Researcher: The target is uridine/cytidine kinase from Roseibium alexandrii.

Target sequence: MLVLITGASCSGKTSFARNLSAVQPYQLDLYDGVETLLPELETRHPDAEGSVVIEGLLSGSVSASRELIERCDCVIVLQTPITIRLLRSLRRDGISGWIRFIRNEFAWSRYCAPLLKPSETTVPIRHVSWQPERVGPA

Starting minibinder, 67 residues: ERYREISEAEARRRIAEARREGRPLFIVRDVNGNLIIFIPEKDVTHPVFDIIYEDDGKVYYIPPRRQ

Structure prediction before any mutation:
């Protein structure tokens, strides 16, 4: 099973993904676009067995992002209020958090969110109001 | 098949079986109040889990892939 956990910046993607998986989830921000992740998924996780959790913002080519979505069995979109997401960004990054937050909001609204419209895929897409916080040492 | 509709009775049976097996539950709600239940394996290094979710008054099951 392949599950994508996505959402706008500071929505809690990493914390949510780690609640699902004892093994480290794949973090899209560690890859140079989705197209660099796809070969690793094919090599390490052929269609045969187990579950894979991927979290992050989609990036890179539209076709690669579309391919990743279509490989998923379920896509979770975290619907965390913008005020909470901004506060998290400021707590994490201080004042520079404003610049990174605005940049990532632009990427979310212009690139990621349009790919996740129900008309674009038959994959179950669930918009989750739950906001699981990472609990534990920073 | 990606997913299938199941009865509420089957959903409850699968949840009860998972609990008897010591599998944890991770439960969230979507924006419409529908439940989404992830049922991971208890003791595996690679997660193998089932998903049970509600949508529009129906219950669905997503099994682990097998090949």
């Amino acid at each position: 099973m392949l599950v994508l956990i996505t959402g706008a910046s500071c929505s809690g993607k990493t914390s949510f993904a780690r609640n699902l998986s004892a093994v480290q989830p794949y973090q899209l921000d560690l890859y140079d676009g989705v197209e660099t992740l796809l070969p690793e998924l094919e090599t390490r996780h052929p269609d045969a067995e187990g579950s894979v959790v991927i979290e992050g913002l989609l990036s890179g080519s539209v076709s690669a992002s579309r391919e990743l979505i279509e490989r998923c069995d379920c896509v979770i979109v975290l619907q965390t209020p913008i005020t909470i997401r901004l506060l998290r960004s400021l707590r994490r990054d201080g004042i520079s958090g404003w610049i990174r937050f605005i940049r990532n909001e632009f990427a979310w609204s212009r690139y990621c969110a349009p790919l996740l419209k129900p008309s674009e895929t038959t994959v179950p897409i669930r918009h989750v109001s739950w906001q699981p916080e990472r609990v534990g040492p920073a | 098949e990606r997913y299938r509709e199941i009865s509420e009775a089957e959903a409850r049976r699968r949840i009860a079986e998972a609990r008897r097996e010591g599998r944890p539950l991770f439960i969230v709600r979507d924006v419409n109040g529908n439940l989404i239940i992830f049922i991971p394996e208890k003791d595996v290094t690679h997660p193998v889990f089932d998903i049970i979710y509600e949508d529009d008054g129906k219950v669905y099951y997503i099994p682990p892939r097998r090949q």

Where does the binder sit?

Modeller: Its strands cover a hydrophobic patch that includes target M1, V3, F16, L20, C74 and I76, bordered by the charged D73 and R126. All structures and changes in binding here are predictions, not measurements. Each mutant is compared with its parent, the best design so far.

Researcher: What do binder substitutions R2L, R29Q and R65E do?

Modeller: They are computed to be unfavorable, with no reliable pose. R2 and R65 form salt bridges with target E70 and D73, respectively. Neither replacement can, and glutamate may repel D73.

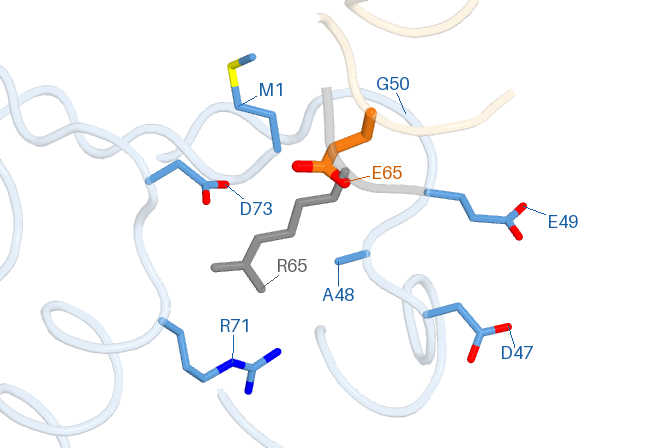
R65E near target R71 and D73, with the old side chain gray, the new one orange and target residues blue. Only one of the repeated predictions is pictured each time, with dashes for its possible hydrogen bonds; the text counts only contacts that most of the models share.

Researcher: And F26Y, Y53W and I62D?

Modeller: This mutant is also computed to be unfavorable, and its placement is uncertain. F26 lies against target F16, N19 and L20, and I62 against M1 and C74. Burying a hydroxyl or a charge there is probably costly.

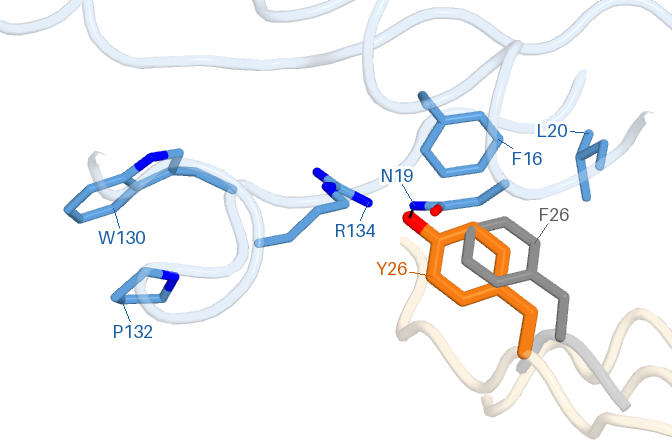
F26Y beside target F16, N19 and L20.

Researcher: What about T45V with Q67T?

Modeller: The computed effect is neutral, so the parent stays. Both loop residues only graze the target, and their replacements add little, although binder Y53 gains contact with target P124.

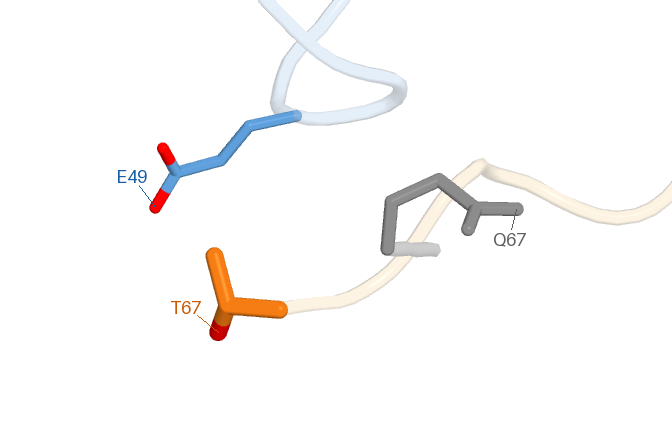
Q67T near target E49, with the old binder overlaid on the new pose.

Researcher: D30Q, P47G and D55Q?

Modeller: Together they are computed to be favorable, giving a new parent. Both salt bridges to target R126 give way to glutamine packing, with a hydrogen bond from Q55. Position 47 loses its backbone hydrogen bond to target S51. These contacts don't readily explain the gain.

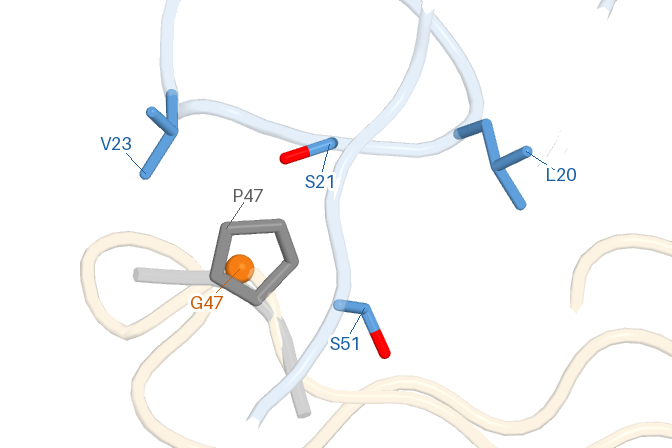
P47G near target S21, V23 and S51.

Researcher: How do H46D and D50E fare?

Modeller: They are computed to be strongly unfavorable, leaving no dependable pose. H46 and D50 only brush target V23 and M1, so the cause is unclear.

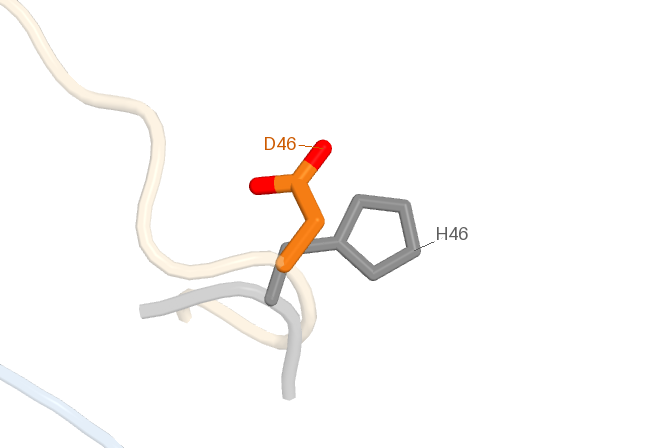
H46D, overlaid on the parent's pose, with no target residue close enough to draw.

Researcher: F26W, F49L and R65Y?

Modeller: That combination is computed to be highly unfavorable, with no settled complex. F49 contacts target M1, V3, L20, S51 and V53, a space leucine may underfill. Tryptophan may crowd position 26, and tyrosine cannot keep the salt bridge to target D73.

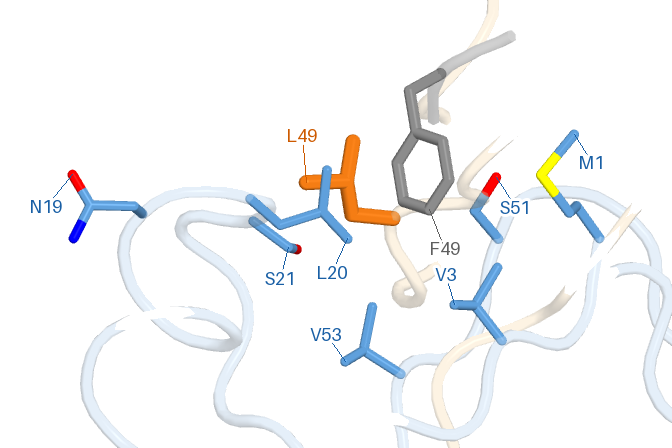
F49L on the parent's pose, among target M1, V3, L20 and V53.

Researcher: What happens with R29S, I36Y and I62Y?

Modeller: The computed change is very unfavorable, and the binder cannot be placed reliably. I36 rests on target R126 and I62 on M1 and C74, where tyrosines may be too bulky. R29 pairs with target S129 through its backbone, which serine could in principle preserve.

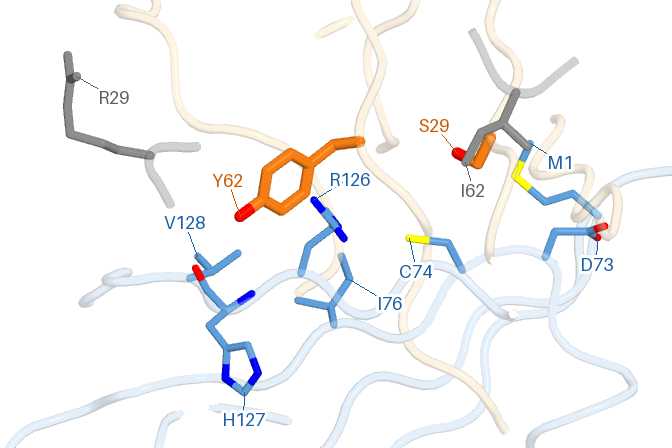
I62Y and R29S on the parent's pose, with target M1, C74 and V128.

Researcher: V44P, Y53W and I62E?

Modeller: These are computed to be strongly unfavorable, with no trustworthy pose. In the parent, V44 touches target A22 and Y53 touches R126. Putting a charge on I62's hydrophobic contact is a plausible cause, though not an isolated one.

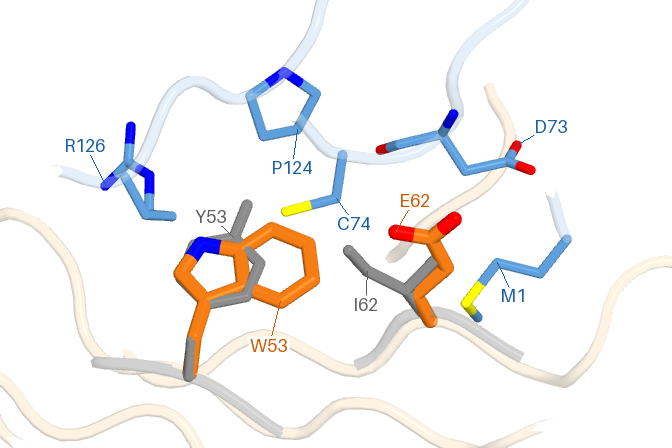
I62E and Y53W on the parent's pose, near target C74 and R126.

Researcher: And F26M, Q30E and F49L?

Modeller: The mutant is computed to be highly unfavorable, its pose unresolved. Two aromatic rings leave the hydrophobic patch, which probably outweighs any attraction between E30 and target R126.

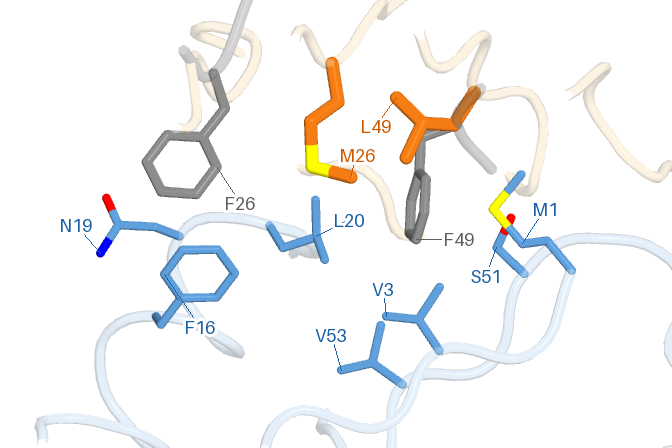
F49L and F26M on the parent's pose, with target V3, F16 and L20.

Researcher: Q30E, R65H and Q67R?

Modeller: They too are computed to be very unfavorable, without a clear pose. R65 bonds to target D73 and the backbone of R71. Histidine, shorter and mostly uncharged, probably cannot, and an arginine at 67, near target D47, apparently does not compensate.

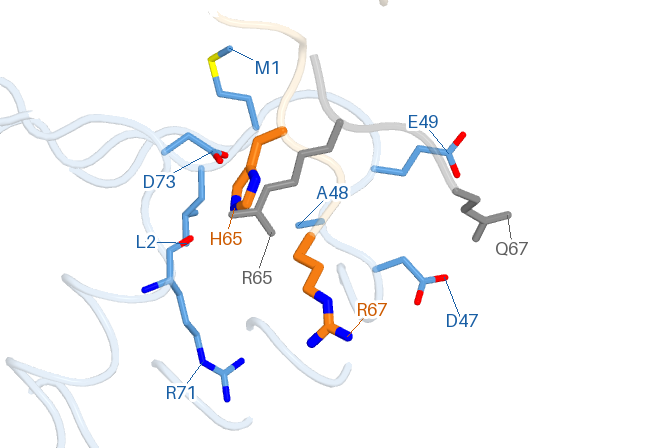
R65H and Q67R on the parent's pose, near target D47, R71 and D73.

Researcher: What of F26M with Q55Y?

Modeller: The pair is computed to be strongly unfavorable, and no convincing complex emerges. Methionine may not match F26's packing against target F16, N19, L20 and W130, while tyrosine may disrupt the hydrogen bond to R126.

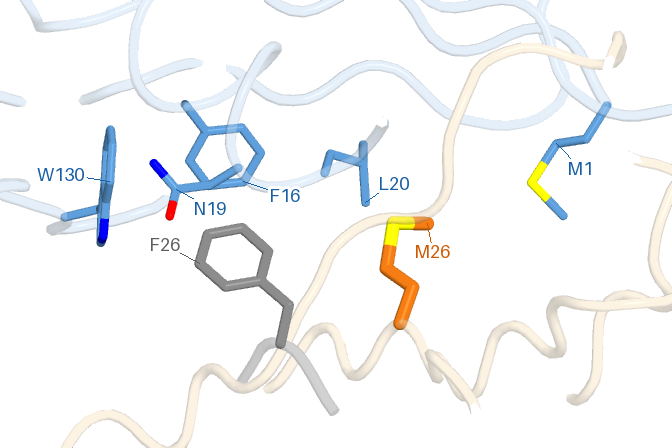
F26M on the parent's pose, beside target F16, L20 and W130.

Researcher: P40F, V44P and G47P?

Modeller: This set is computed to be favorable and becomes the parent. F40 packs against target L20, which proline scarcely reaches, plausibly extending the hydrophobic interface. P44 and the restored P47 touch the target only lightly, and Q30 loses contact with target R126. No substitution can take sole credit.

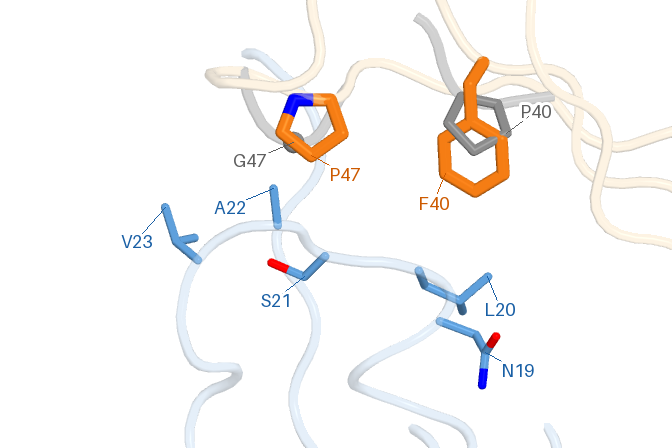
G47P and P40F near target L20, S21 and A22.

Researcher: How about R29K, F38H and I62S?

Modeller: The result is computed to be highly unfavorable, with placement uncertain. F38 covers target F16, L20 and I76, while I62 meets M1, C74 and P124. Smaller, polar replacements probably suit these greasy surfaces poorly.

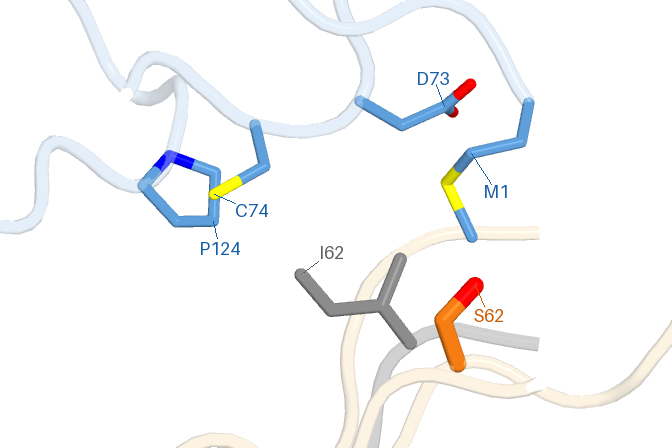
I62S on the parent's pose, near target M1, C74 and P124.

Researcher: E1M and Q55D?

Modeller: They are computed to be favorable, and both carry forward. Binder M1 packs against target T122, whereas glutamate has no steady contact, and D55 restores its salt bridge to target R126. Either could help. Binder Q30 also regains R126, I62 reaches target D73, and R2 trades hydrogen bonds to the target backbone for a salt bridge with D73.

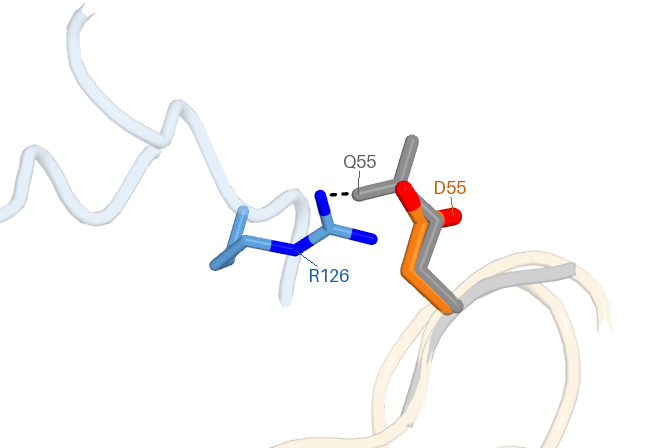
Q55D beside target R126.

Researcher: And F26I with P63V?

Modeller: This is computed to be very unfavorable, with no reliable pose. P63 hardly meets the target, so the likelier cause is losing F26's flat ring, though replacing proline could also alter the loop.

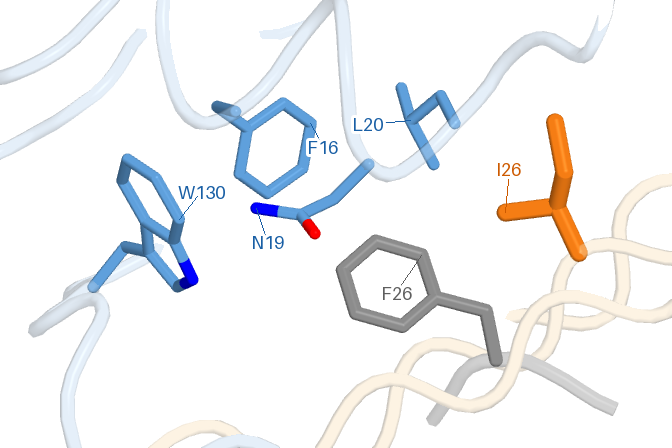
F26I among target F16, N19, L20 and W130.

Researcher: V28Y, I36V and P44E?

Modeller: They are computed to be roughly neutral and are not kept. Y28 retains target F16 and V128, V36 retains R126, and E44 has no lasting contact. Binder F26 loses much of its packing, perhaps offset by Q30 reaching target H127 and P47 pairing with the backbone of target S51.

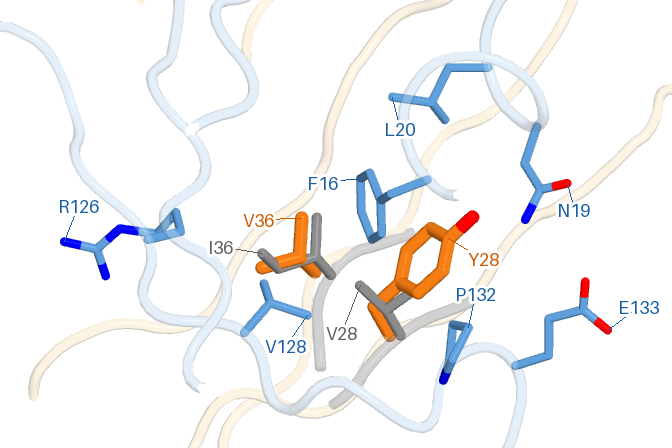
V28Y and I36V near target F16, R126 and V128.

Researcher: V31W, P63L and R65H?

Modeller: The mutant is computed to be strongly unfavorable. W31 keeps the backbone bond to target H127, and position 63 stays marginal. H65, however, loses the bonds to target R71 and D73, and I62 loses D73 too. That suggests arginine matters, although tryptophan's bulk may contribute.

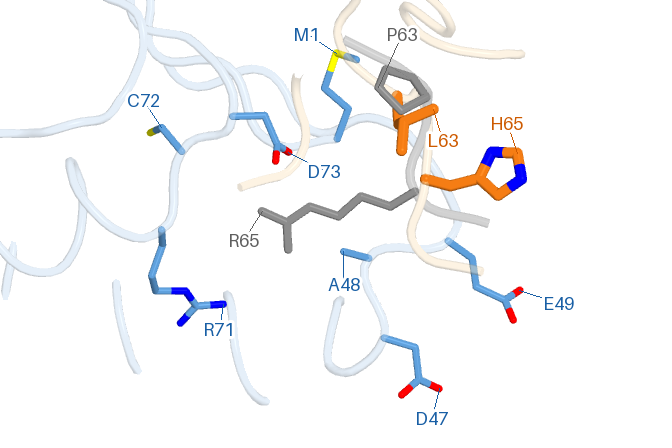
R65H and P63L near target M1, R71 and D73.

Researcher: Which design is best overall?

Modeller: The one produced by E1M and Q55D, computed to be far more favorable than the start. With positions 47 and 55 reverted, its net substitutions are E1M, D30Q, P40F and V44P.

Final sequence: MRYREISEAEARRRIAEARREGRPLFIVRQVNGNLIIFIFEKDPTHPVFDIIYEDDGKVYYIPPRRQ

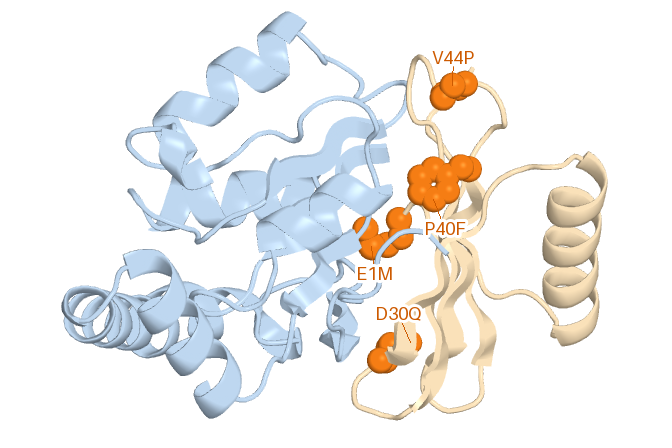
The final complex, with the target pale blue, the binder pale orange and side chains that differ from the start as orange spheres.

Researcher: What does this target want from a binder?

Modeller: The predictions favor phenylalanines at binder positions 26, 38, 40 and 49 around target L20, and isoleucines at 51 and 62 against target M1 and C74. Backbone hydrogen bonds join binder 29 and 31 to target S129 and H127. At the rim, they favor binder R2 and R65 facing target D73, and a neutral Q30 with an acidic D55 beside target R126.

They argue against replacing F26, F49 or R65, and against polar side chains at 38 or 62, while 28, 44, 45 and 67 appear more tolerant. Because every mutant combines substitutions, each of these preferences remains an inference.